# A nanobody against a guanylate cyclase domain-containing protein

The surface we are looking at belongs to a guanylate cyclase domain-containing protein from Pseudonocardiaceae. Our binder, a 114-residue nanobody, covers a helical stretch and the strands beside it, a patch that mixes aromatic rings, charged side chains and exposed backbone.

Here is the target: MGLEPISRAVLVVDVEKSSERHDREKVELREALYQVLHSGLEAAGLPAERYRLDDLGDGVLAVVDSEVLPLLDPLLEVAVDGLARFNARRDPVSWLRLRFGVHFGLIARDAHGWVGDDVTTAFRIVNGEGVKSVLRAAARAQSVVVVSDAVYRSVVRPGYRGLRAASYRQIHDGGRQVWVRVPGYAEPPVPAEDARPPAPVAAEQAAKSISISTANGNVFAADTIGHVDARTGLGGAP

And here is the starting binder: QVQLQESGGGLVQAGGSLRLSCAASGSVTRIDQAGWYRQAPGKQREFVAISLIRASWPAGSVKGRFTISRDNAKNTVYLQMNSLEPEDTAVYYCNVQIGWDSYWGQGTQVTVSA

Folding the sequences together gives this model.
Amino acid sequence: MGLEPISRAVLVVDVEKSSERHDREKVELREALYQVLHSGLEAAGLPAERYRLDDLGDGVLAVVDSEVLPLLDPLLEVAVDGLARFNARRDPVSWLRLRFGVHFGLIARDAHGWVGDDVTTAFRIVNGEGVKSVLRAAARAQSVVVVSDAVYRSVVRPGYRGLRAASYRQIHDGGRQVWVRVPGYAEPPVPAEDARPPAPVAAEQAAKSISISTANGNVFAADTIGHVDARTGLGGAP
Amino acid sequence: QVQLQESGGGLVQAGGSLRLSCAASGSVTRIDQAGWYRQAPGKQREFVAISLIRASWPAGSVKGRFTISRDNAKNTVYLQMNSLEPEDTAVYYCNVQIGWDSYWGQGTQVTVSA
């Protein structure tokens, strides 16, 4: 059977700063990662046949035959609790800190691995610099959760189970809109670079752009979106 | 179709060792994921160990005592159990995933006497 896709929920888990650790520590942290993940899978009622795990070195890809809601609650709630228990006997500088990325879509599997734009999306959102910056700004947290816009609109915004839309903040990251939550924070912190006021470039460059005559059309009717022309997540990306 | 044959269970004294085997036969192309699970009477089935293509790990409760391994030429998955304790008493199940399909063994009893 060829590359016929199937609908699956996707969870990517990545370890913060894994490459900066000694080898013996890396083994211990990876074992803790898998233990935390398995506890979450069990809590969500997902037996072995309902998921496939791929080791990524510094993380894990989980492809799950389930609706996405159980991944957010109870899977991630139990995983976050397990992570806290693992870290409770460690100094904060040595904490295992995780990024969790959740997406849902069409994926295919061939003899060599996973294929499809939705798998790529899951990797991109968890590895986005914006998401990494949020976790770095959350010095007292042990994890960050990022969900795709589709997941947010489907289960987070409506507030199913214990999900709270107020705990998520939308960010633009890697050319796409995603939503982040930091367990233990009522709202995700704003990284310092995101909190900076817009540069006062508009006076000089906006004059160039805006003084372009209307003979060229109404070029900047939607230019009130931001101070910089940095809206890159055009819908055409994967 | 794929069939799994588990073996290696039995009765053993505390501190002893057993090696469980799970041989897959039939239309076996590549074992993508293999695992061992156990169920004691009155309890839920619990994770014991898992082997992926490039990684494996035991459950925390058996770390340092149990090791999963496999022989791809024989399509066989193993669980080496050392330093057995009475709380390891359970029916042990092998699970093997090939492509999108998942297969379970019938289970093999392990009994550890004090």

The structures and binding effects we discuss all come from evaluating computer-built interfaces, and none is measured. Numbering runs sequentially along each chain, without an antibody scheme. A script picks the substitutions, and each candidate is compared with the parent sequence, meaning the best design so far.

## Q97→D

We begin in CDR3, where the binder's Q97 hydrogen-bonds to the target's A48 backbone and R52, and also rests against that arginine. Introducing Q97→D decreases the predicted affinity. The candidate has no reliable placement on the target. An acid near arginine sounds attractive, but aspartate probably cannot replace the amide as a hydrogen-bond donor.

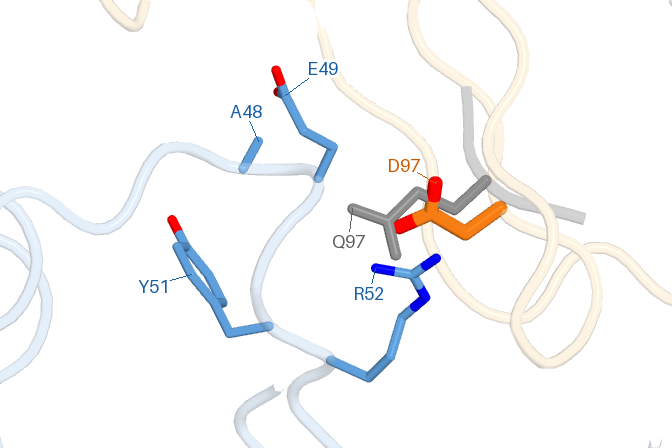
Q97→D near target A48, E49, Y51 and R52, with the old side chain gray, the new one orange and target residues blue. The close-ups each come from a single predicted structure, whose polar contacts are dashed; the discussion ignores those that don't recur across predictions.

## L52→T

In CDR2, the binder's L52 lies against the target's L53. With L52→T, the nanobody is expected to bind more loosely. No trustworthy complex emerges, perhaps because the smaller, more polar threonine gives up a hydrophobic contact.

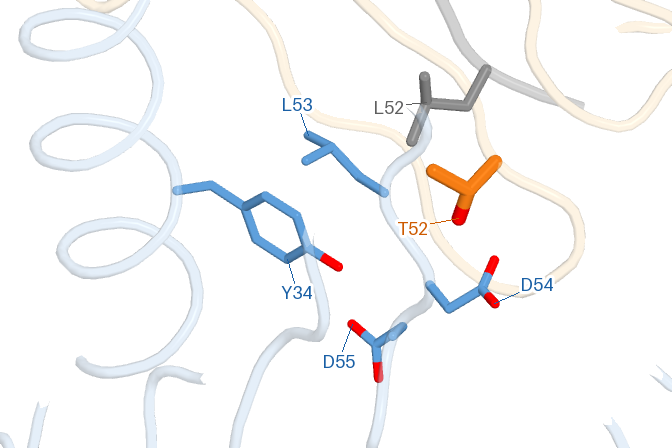
L52→T with target Y34, L53, D54 and D55.

## A55→P

Further along that loop, the binder's A55 touches the target's D55. Predicted binding after A55→P is weaker. The arrangement of the chains is uncertain, though proline may restrict the loop in an awkward way.

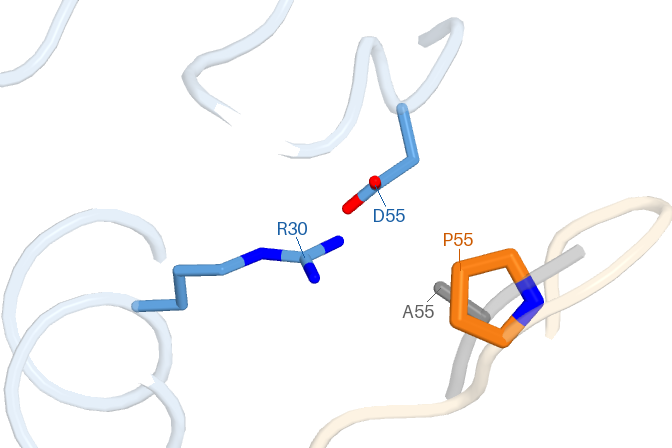
A55→P beside target R30 and D55.

## A59→R

The binder's A59, also in CDR2, only grazes the target's Q35. The A59→R candidate's computed affinity appears lower than that of the parent sequence. We get no dependable contacts to explain this; a long, charged side chain may simply be hard to accommodate.

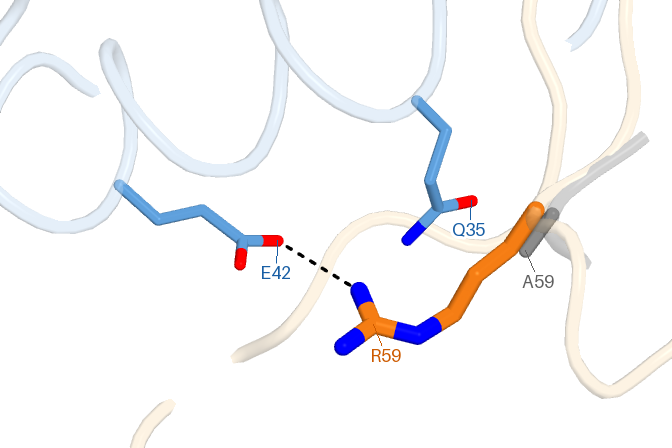
A59→R near target Q35 and E42.

## W57→F

Now take W57 in the binder's CDR2, which leans on Y34 and H38 of a target helix. W57→F has essentially no effect on predicted binding. The phenylalanine keeps Y34 and meets the target's R30 and E31 in place of H38. It seems a smaller ring can roughly stand in for tryptophan.

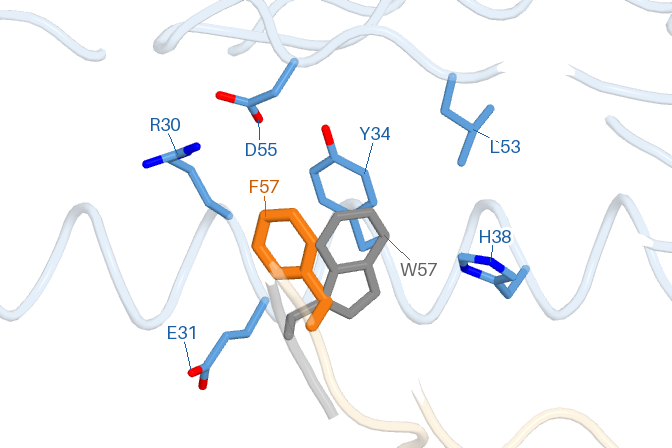
W57→F among target R30, E31, Y34, H38, L53 and D55.

## W57→I

The parent sequence still has its tryptophan against the target's Y34 and H38. Our calculations indicate that W57→I disfavors complex formation. The model finds no convincing fit, suggesting that a branched hydrophobic group is a poor replacement for a flat ring here.

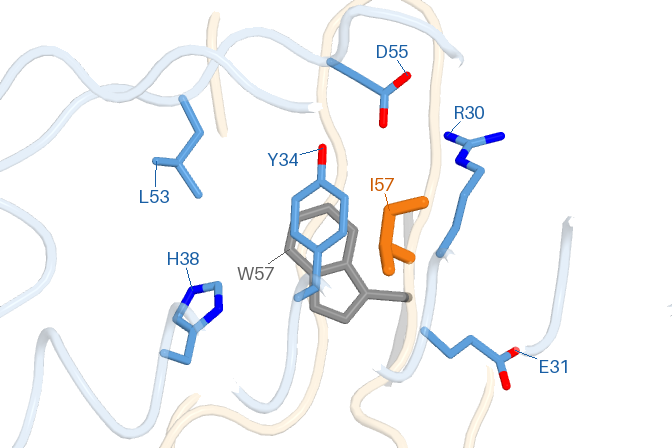
W57→I among target R30, E31, Y34, H38, L53 and D55.

## W100→L

The binder's other interface tryptophan, W100 in CDR3, nestles against the target's I6, R109 and W114. Introducing W100→L lowers the modelled affinity. The docking is unresolved, but leucine is plausibly too small to span that surface.

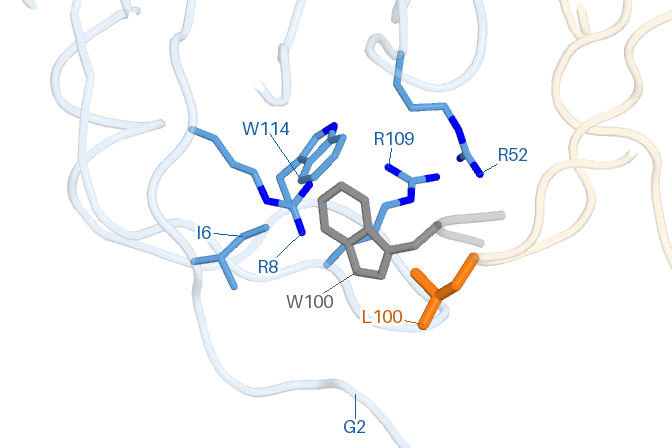
W100→L with target G2, I6, R8, R52, R109 and W114.

## W57→Y

Back to the binder's W57 and its target partners, Y34 and H38. With W57→Y, the nanobody is predicted to bind much more tightly, and this becomes the parent sequence. The tyrosine sits against Y34, which alone does not explain so large a gain. It may help that the ring now carries a hydroxyl.

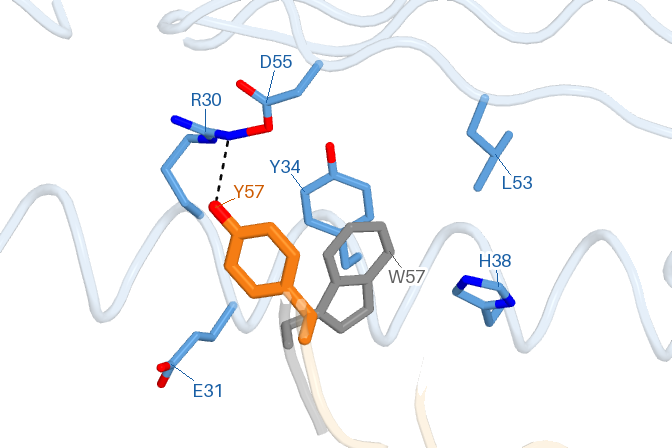
W57→Y among target R30, E31, Y34, H38, L53 and D55.

## Y57→R

We now start from the binder's Y57, resting on the target's Y34. Computed binding after Y57→R is far weaker. The candidate never settles into a credible complex. Arginine can make hydrogen bonds, but this helix face apparently prefers an aromatic ring to a flexible, charged chain.

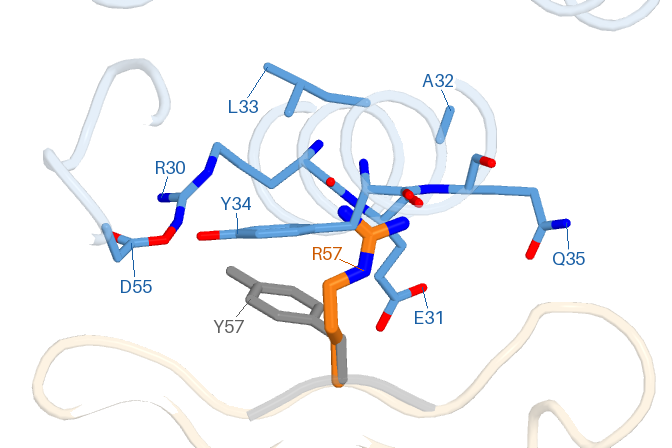
Y57→R laid onto the earlier design's pose, with target R30, E31, A32, L33, Y34, Q35 and D55.

## D101→Y

The binder's D101, in CDR3, just brushes the target's R52. The D101→Y candidate's predicted affinity comes out higher than that of the parent sequence, so we carry it forward. The tyrosine makes no persistent contact with the target, leaving the gain unexplained. An effect on loop shape is one possibility.

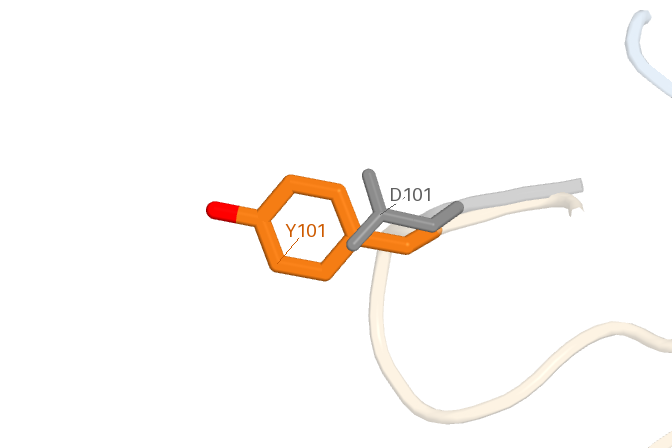
D101→Y, with no target residue close enough to be drawn.

## Y57→F

In the current parent sequence, Y57 touches the target's Y34 and H38 and also hydrogen-bonds to H38. Y57→F greatly weakens predicted binding. No clear binding mode remains. Since only the hydroxyl is removed, its bond to H38 likely matters. That would also explain why phenylalanine merely matches tryptophan earlier, while tyrosine surpasses it.

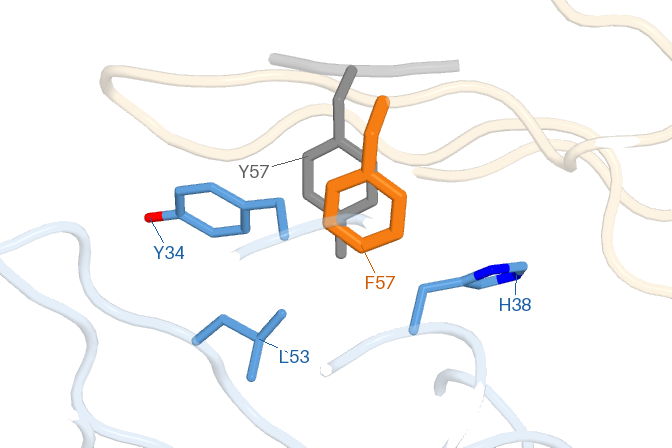
Y57→F with target Y34, H38 and L53.

## Q97→N

The binder's Q97 now hydrogen-bonds to the target's A48 and Y51 backbones and to R52, which it also lies against. Our calculations indicate that Q97→N strongly favors complex formation, and it joins the parent sequence.

Asparagine keeps the A48 bond and the packing against R52, while the neighbors rearrange. The binder's Q33 shifts from target R52 to Y51, its R54 forms a salt bridge with target D54, and its Y57 reaches target L53. Meanwhile, binder D32 loses its salt bridge to target R52, and binder Y37 its hydrogen bond to target Y51. Perhaps the shorter amide lets the whole nanobody seat better while retaining the donor that aspartate lacks.

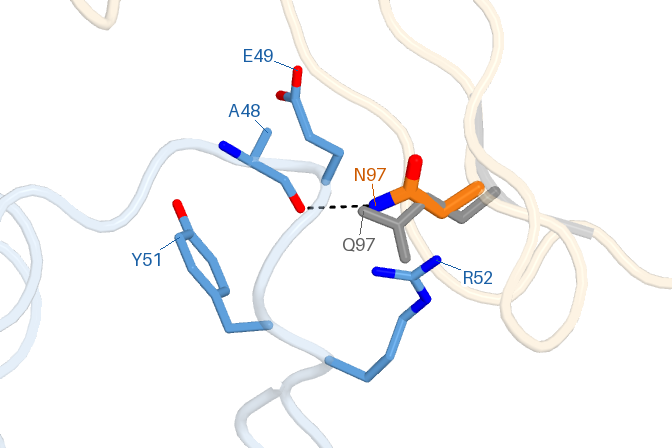
Q97→N near target A48, E49, Y51 and R52.

## Y101→W

At this point the binder's Y101 hydrogen-bonds through its backbone to the target's R52. Introducing Y101→W sharply decreases the predicted affinity. The backbone bond survives, but binder Y57 loses touch with target L53. The local contacts do not explain the drop; the larger ring may disturb how the binder sits.

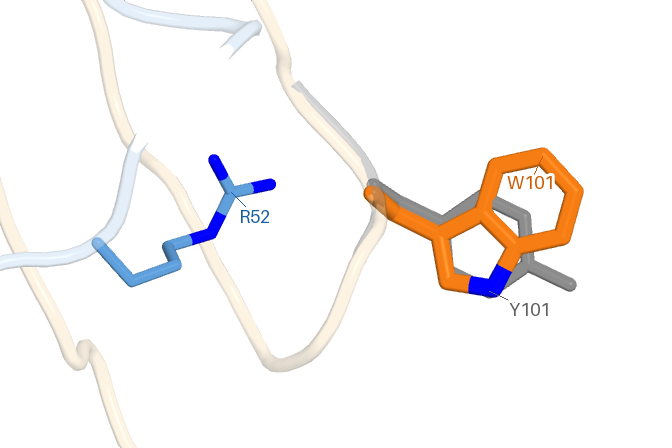
Y101→W beside target R52.

## L52→N

The binder's L52 now contacts both Y34 and L53 on the target. With L52→N, the nanobody is expected to bind far more loosely. Its position on the target becomes uncertain. As with threonine, a polar group probably suits these hydrophobic neighbors poorly.

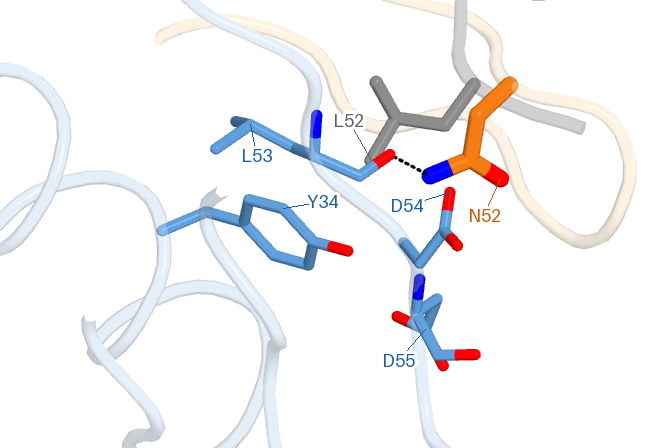
L52→N with target Y34, L53, D54 and D55.

## D32→L

In CDR1, the binder's D32 forms a salt bridge with the target's R109. Modelled binding after D32→L is much weaker. We have no reliable complex to inspect, but leucine cannot pair with that charge. The loss may be especially costly because the binder's own R30 is also close to R109.

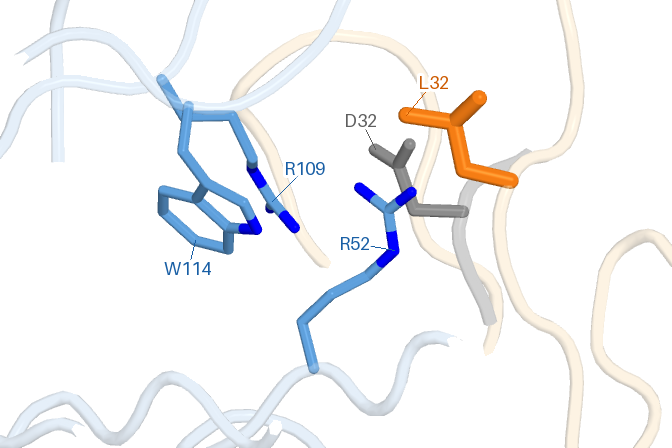
D32→L near target R52, R109 and W114.

## N97→S

The binder's N97 bonds to the target's A48 backbone and rests against R52. The N97→S candidate's computed affinity appears lower than that of the parent sequence. Serine keeps the R52 contact but loses the A48 bond, probably because it is too short.

Elsewhere, binder Q33 returns from target Y51 to R52, binder W100 trades target R52 for R109, and binder Y57 leaves target L53. Binder N95 gains a contact with target A48. Part of the rearrangement that comes with asparagine is thus undone.

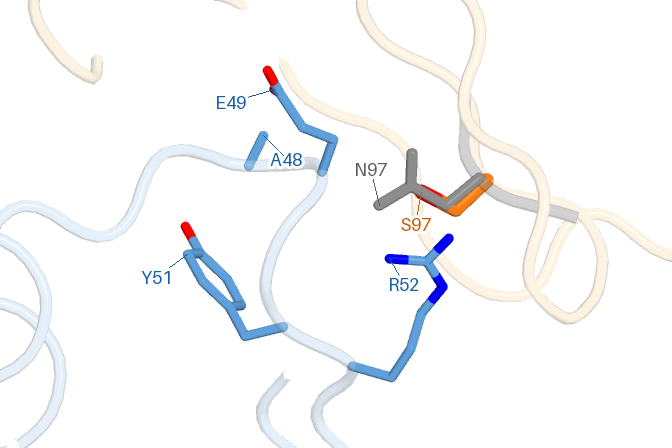
N97→S near target A48, E49, Y51 and R52.

## What this target wants

The best design carries W57→Y, D101→Y and Q97→N. It has a confidently modelled interface and is predicted to bind far better than the start.

Its sequence is: QVQLQESGGGLVQAGGSLRLSCAASGSVTRIDQAGWYRQAPGKQREFVAISLIRASYPAGSVKGRFTISRDNAKNTVYLQMNSLEPEDTAVYYCNVNIGWYSYWGQGTQVTVSA

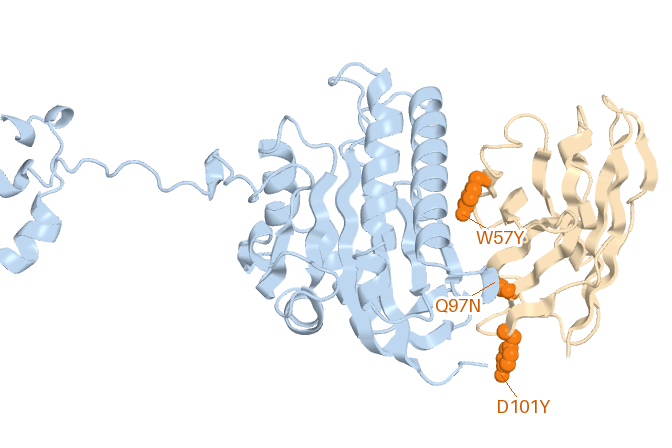
The final complex, with the target pale blue, the binder pale orange and the side chains that differ from the start as orange spheres.

Against the target helix, the predictions favor tyrosine at binder position 57, with a ring for target Y34, H38 and L53 and a hydroxyl for H38. Beside it, position 52 does best with hydrophobic leucine. The binder's R54 pairs with target D54, and its framework F47 and K63 meet target H38 and E31, though these three go untested.

In CDR3, the predictions favor a short, neutral amide at 97 to reach the target's A48 backbone. They favor a broad ring at 100, where tryptophan ends up covering target L3, I6, R8, R52, V63 and W114. Tyrosine is preferred at 101, for reasons that remain unclear. In CDR1, they favor an acid at 32, facing target R109.

The changes to avoid, on these predictions, are polar residues at binder position 52, non-aromatic residues or loss of the hydroxyl at 57, and aspartate or serine at 97. The same goes for leucine at 32 or 100, tryptophan at 101, and replacing the small alanines with proline at 55 or arginine at 59.